Interviewer: A single cysteine sits among phenylalanines and tyrosines on a helical face of our target, a polymerase beta nucleotidyltransferase domain-containing protein from the PVC group.

The target reads: MGISKKYLAENFVPVHFDPERLAAVLKEQLPVVDFCFLMGSAADGIVNAYSDLDLAFYLMGKSSYSFYTQAMEAVRSVVPDVRCDIGILNSAEPIYRFEALKGRLLFARDQERYVTFFSKTCREYESQMFDYERQLKYRRACLATG

The starting minibinder reads: MKKEEKEFLEKRLKHLLDLIKILEQKKKEIKESGKYTDSQISIVDVFEKLIIARKKKVEKELKKL

Here is the predicted structure of the unmutated complex.
Amino acid sequence: MGISKKYLAENFVPVHFDPERLAAVLKEQLPVVDFCFLMGSAADGIVNAYSDLDLAFYLMGKSSYSFYTQAMEAVRSVVPDVRCDIGILNSAEPIYRFEALKGRLLFARDQERYVTFFSKTCREYESQMFDYERQLKYRRACLATG
Amino acid sequence: MKKEEKEFLEKRLKHLLDLIKILEQKKKEIKESGKYTDSQISIVDVFEKLIIARKKKVEKELKKL
């Protein structure tokens, strides 16, 4: 039976899960992960029809194709029948990293590395947004004066 | 130019307020976990104080417009 996206949204019941259980499973099954976050509305342990389960990972080594499969399998063992979106923080832009910081920290293996990432991300986010908006102001001022 | 300057400062203020909110939330989480040293907590606290000072400067500039 084909089900339209609209119909699913109208009839979807939110899935509840325990973020602490998810954290324990991810920490045990994904040793390459230094720390990770639940992003968006899933941070409260609820996933609805309009949101995937969004996760952001900081890795202690290089990511591989097998990492994404392993991560999705680990998530599915706790939160079945939910799509998940997996992001890697190591080379992500400051805006994405800051969105992850707004979320729920599931675990961190090393407190110093996490605090360093946190501080660096906040500093880079502030700097990037300042530079971007200054450039927009300059461009608008130039156009207005000809 | 005052419209564009005002819009710039308002967006900058919004970003600084968002940043302060996150810093407060994460500082609380770090403190309550009991896993972090005073030196590690201080890193967040010192940076937050710098951002609060920047926010106050932006607020002052907005009042001039």

How do they meet?

Designer: Through the binder's two helices and their connecting loop. Every structure and binding effect here is computed, not measured.

Interviewer: Would you be able to tell me whether mutating binder Arg12 to Tyr, Lys26 to Gln and Phe47 to Tyr damages the interface?

Designer: Yes, predicted binding suffers badly. In the template, our best design so far, Arg12 pairs with target Glu126, Lys26 hydrogen-bonds to the target backbone, and Phe47 rests on target Cys122 and Arg123. The variant has no reliable placement, and no single mutation can be blamed.

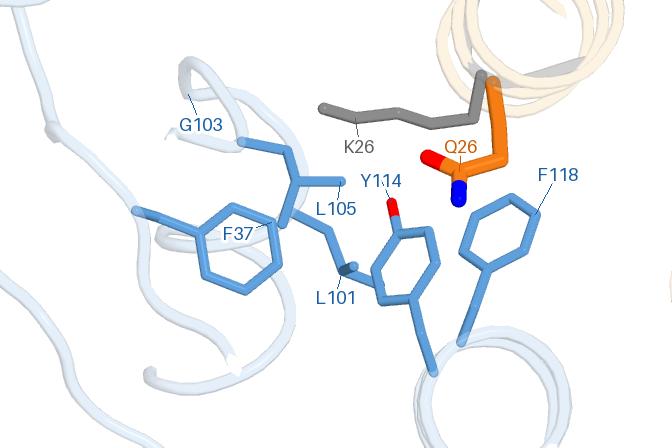
Lys26 to Gln, overlaid on the template's pose near target Leu101, Gly103 and Phe118, with the old side chain gray, the new orange and target residues blue. Here and below, any dashes link polar atoms that lie close in one sampled model; the description keeps to bonds found in a majority of the models.

Interviewer: Tell me whether Arg12 to His, Asp18 to Trp and Ile22 to Val leave binding better or worse.

Designer: Much worse, by prediction. Histidine is shorter than arginine and mostly uncharged, so the Glu126 salt bridge may be lost. But positions 18 and 22, beside target Phe98, change too, and the pose is uncertain.

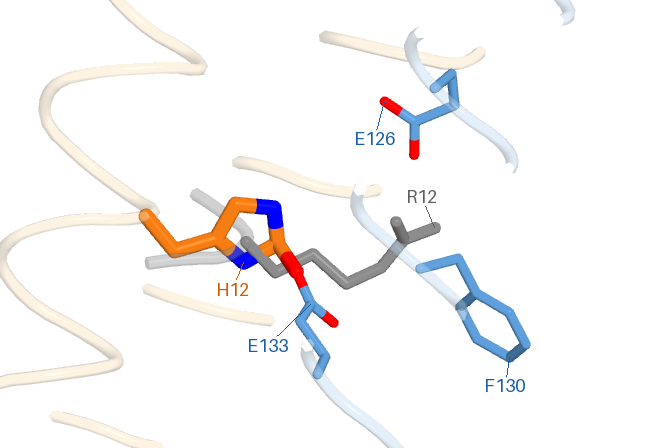
Arg12 to His, with target Glu126, Phe130 and Glu133.

Interviewer: Is the Leu16 to Asp variant a stronger binder?

Designer: No, it is modelled as equivalent. Leucine only grazes target Glu126. Aspartate brings a like charge nearby, apparently tolerable at so marginal a contact. The template stays.

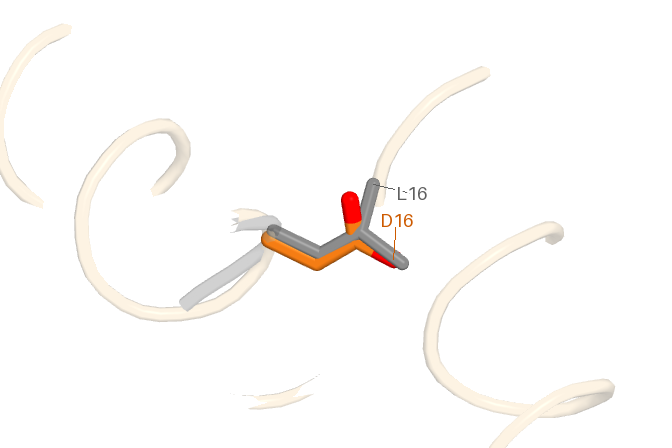
Leu16 to Asp, with the old binder overlaid on the new pose and no target residue near enough to draw.

Interviewer: Does Lys35 to Val damage the interface?

Designer: Yes, predicted binding suffers. This loop lysine lies against target Gln111. Valine yields no dependable pose, and that modest contact doesn't explain why.

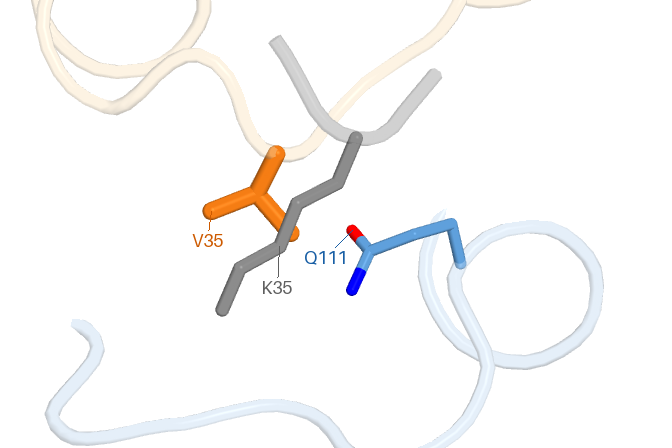
Lys35 to Val, with target Gln111.

Interviewer: Better or worse with Phe8 to Arg, Lys11 to Asp and Val44 to Ala?

Designer: Worse, the prediction says, with no settled pose. Phe8 lies across target Phe130, Glu133 and Lys137, and Val44 meets target Phe118. Losing that hydrophobic packing could outweigh any relief from removing Lys11's positive charge beside target Arg140.

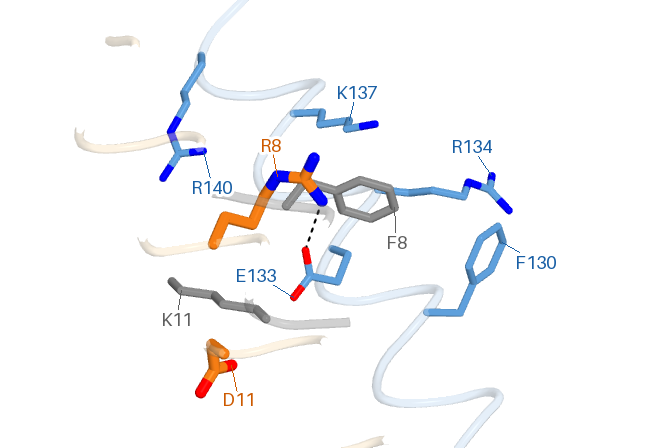
Phe8 to Arg and Lys11 to Asp, with target Phe130, Glu133, Lys137 and Arg140.

Interviewer: Is a variant with Leu16 to Glu, Lys26 to Tyr and Lys35 to Tyr stronger?

Designer: No, it is predicted to be far weaker. Tyrosine cannot simply copy Lys26's bonds to the backbone of target Leu101 and Gly103, but without a trustworthy pose the cause stays open.

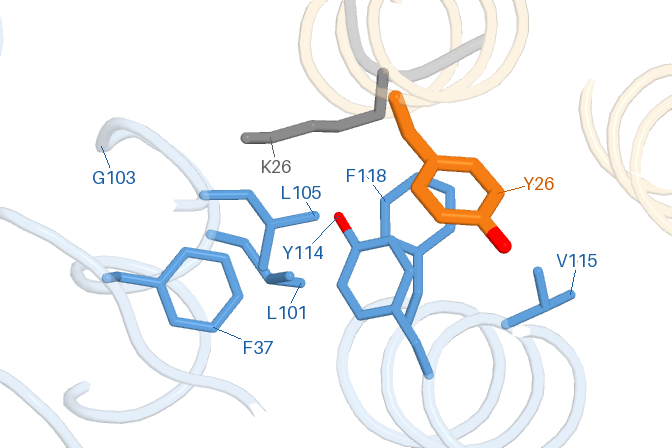
Lys26 to Tyr, overlaid on the template's pose near target Leu101, Gly103, Tyr114 and Phe118.

Interviewer: Can you tell me whether Phe47 to Trp harms the interface?

Designer: No, predicted binding holds. On the second helix, the larger ring keeps target Arg123 and trades Cys122 for packing and a hydrogen bond with Ser119. The exchange seems even, so Phe47 stays.

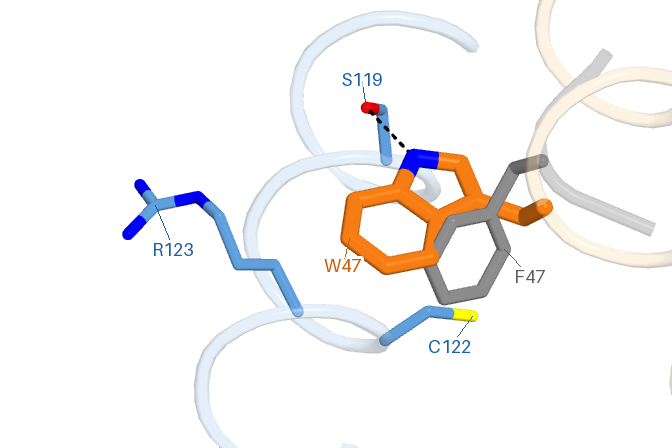
Phe47 to Trp, with target Ser119, Cys122 and Arg123.

Interviewer: Tell me whether Leu16 to Gln, Tyr36 to Asn and Ile43 to Asn leave binding better or worse.

Designer: Worse, as modelled. Tyr36 covers target Gln111, Tyr114 and Val115, and Ile43 also touches Val115. Small polar asparagines would probably cover that patch poorly, though the variant's position is unresolved.

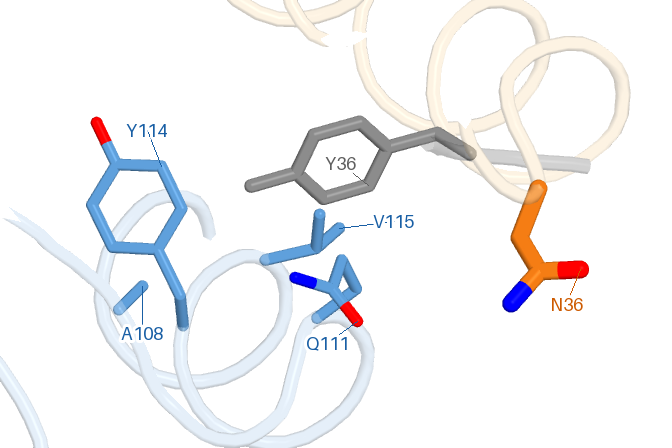
Tyr36 to Asn, overlaid on the template's pose near target Gln111, Tyr114 and Val115.

Interviewer: Does Arg54 to Glu make a stronger binder?

Designer: No, the two are predicted to be equivalent. Arginine forms a salt bridge with target Glu126, while glutamate makes no lasting contact. That bridge looks dispensable, perhaps because binder Arg12 also pairs with Glu126. The template is unchanged.

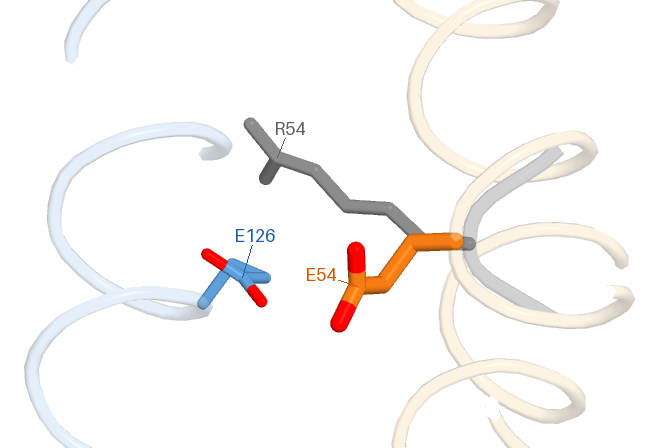
Arg54 to Glu, with target Glu126.

Interviewer: Does Ile22 to Val, by itself, damage the interface?

Designer: No, predicted binding benefits greatly, and this becomes the template. Valine packs against target Phe98 and Lys102, as isoleucine does. Further along the first helix, Glu4 gains target Ala141 and His15 gains target Glu133. Being one carbon smaller may let the helix settle better. The earlier setback involving Val22 probably comes from its companion mutations.

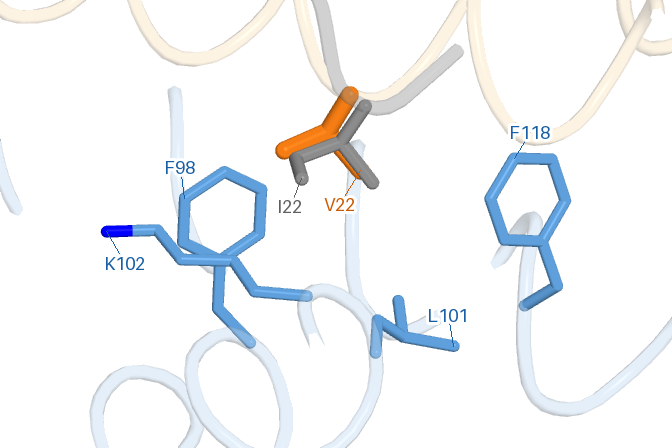
Ile22 to Val, with target Phe98, Leu101, Lys102 and Phe118.

Interviewer: Is binding better or worse with Leu19 to Met?

Designer: Worse, by prediction. Methionine keeps leucine's partners, target Phe98, Cys122 and Glu126, and adds Tyr125. Its flexibility may be costly, and binder Lys11 now sits near the like-charged target Arg140, but the contacts offer no firm explanation.

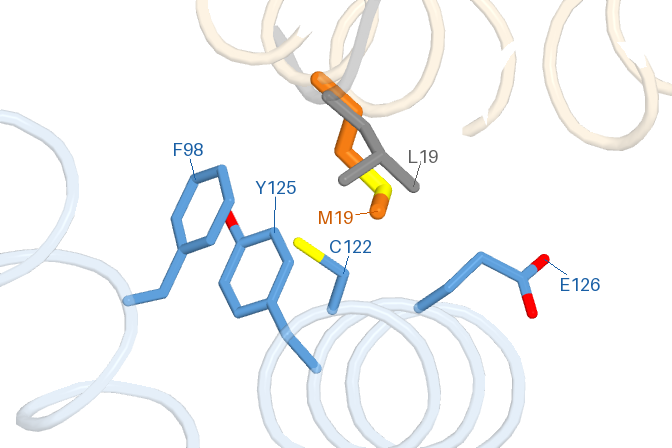
Leu19 to Met, with target Phe98, Cys122, Tyr125 and Glu126.

Interviewer: Is the variant with Leu19 to Ile, Lys26 to Phe and Ile43 to Gln stronger?

Designer: Yes, it is predicted to be stronger, and all three enter the template. Phe26 gives up lysine's backbone hydrogen bonds to lie on target Tyr114, Val115 and Phe118, a hydrophobic patch that plausibly suits a ring. Ile19 reaches the same residues as methionine, while position 43 remains marginal. Binder His15, Leu16 and Asp18 gain packing, and Tyr36 and Val44 lose some. The credit belongs to the set.

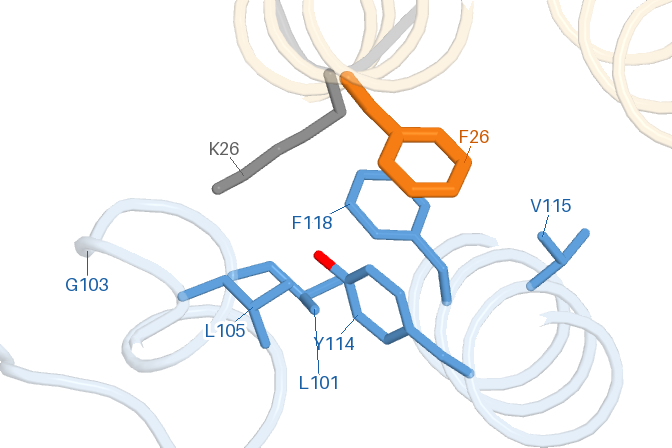
Lys26 to Phe, with target Leu101, Tyr114, Val115 and Phe118.

Interviewer: Would His15 to Asp, Lys35 to Phe and Val44 to Ile damage the interface?

Designer: Yes, predicted binding suffers. Histidine packs against target Tyr125, Met129 and Glu133. Aspartate keeps only Met129 and puts a negative charge beside Glu133, making it my suspect. Phe35 still meets target Gln111 and Ile44 just skims the surface, though binder Ile19 also loses target Cys122.

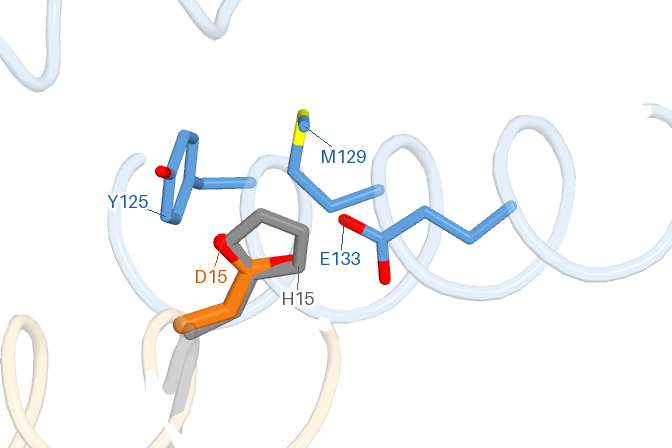
His15 to Asp, with target Tyr125, Met129 and Glu133.

Interviewer: Tell me whether Glu4 to Ser, Arg12 to Asn and Glu29 to Arg leave binding better or worse.

Designer: Worse, in the model. Asn12 loses the salt bridge to target Glu126 and only brushes Phe130. Ser4 swaps packing on target Arg140 and Ala141 for a hydrogen bond to the Lys137 backbone. Arg29 gains target Leu105 and Tyr114, apparently without making up the difference.

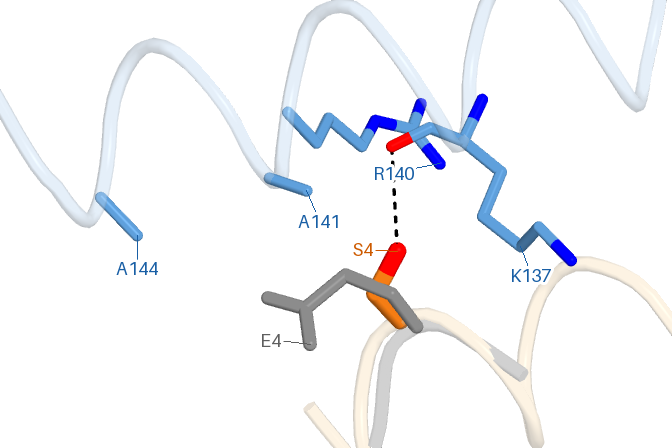
Glu4 to Ser, with target Lys137, Arg140 and Ala141.

Interviewer: Is the Phe8 to Lys variant a stronger binder?

Designer: No, it is predicted to be much weaker. The ring lies among target Phe130, Glu133, Arg134 and Lys137, whose long side chains offer carbon surface despite their charges. Lysine packs only on Glu133 and brings a like charge near Lys137, which loses its salt bridge with binder Glu5. This fits the earlier round with arginine here.

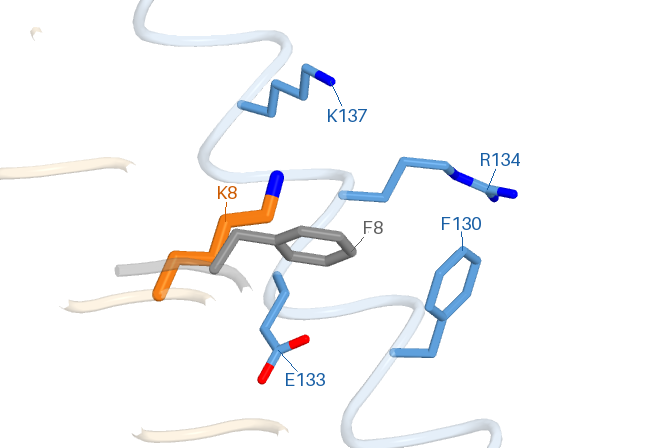
Phe8 to Lys, with target Phe130, Glu133, Arg134 and Lys137.

Interviewer: Does Lys35 to Ile hurt the interface?

Designer: No, predicted binding holds, and the template stays. Isoleucine rests on target Gln111 as lysine does, so charge seems unnecessary here. The contacts don't reveal why valine fares worse on the earlier template.

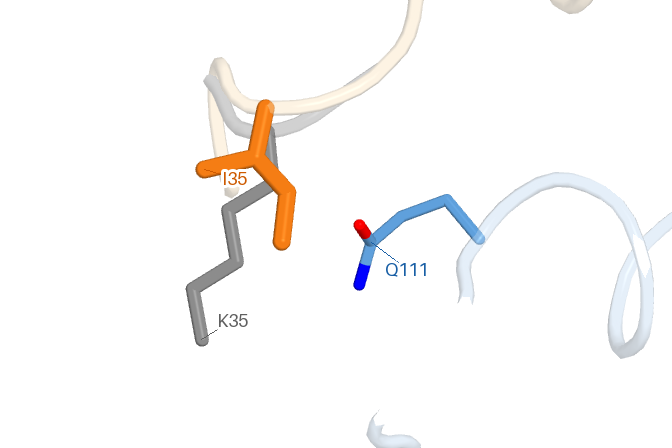
Lys35 to Ile, with target Gln111.

Interviewer: Which design comes out best overall?

Designer: The one carrying Leu19 to Ile, Ile22 to Val, Lys26 to Phe and Ile43 to Gln. Its interface is confidently modelled, and its predicted binding is far better than at the start.

It reads: MKKEEKEFLEKRLKHLLDIIKVLEQFKKEIKESGKYTDSQISQVDVFEKLIIARKKKVEKELKKL

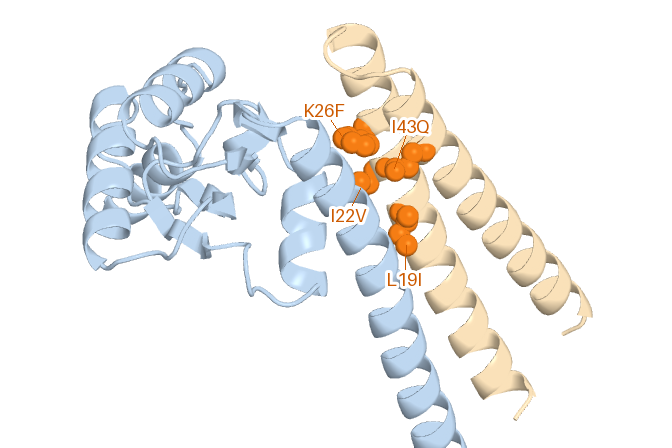
The final complex, with the target pale blue, the binder pale orange and mutated side chains as orange spheres.

Interviewer: So what does this target want from a binder?

Designer: The predictions favor a first helix with closely fitted hydrophobic side chains. The clearest cases are phenylalanine at binder position 8, against target Phe130, and a compact valine at 22, against Phe98. Ile19 near target Cys122 and Phe26 over Phe118 are favored as part of a set. Arg12 opposite target Glu126, His15 over Met129 and Tyr36 on Val115 look worth keeping, though they only ever change alongside other residues. Position 47 accepts phenylalanine or tryptophan, and 16 and 54 show some latitude.

The predictions argue against positive charge at 8, methionine at 19, valine at 35 and, less certainly, negative charge at 15. Added contacts alone do not guarantee better predicted binding.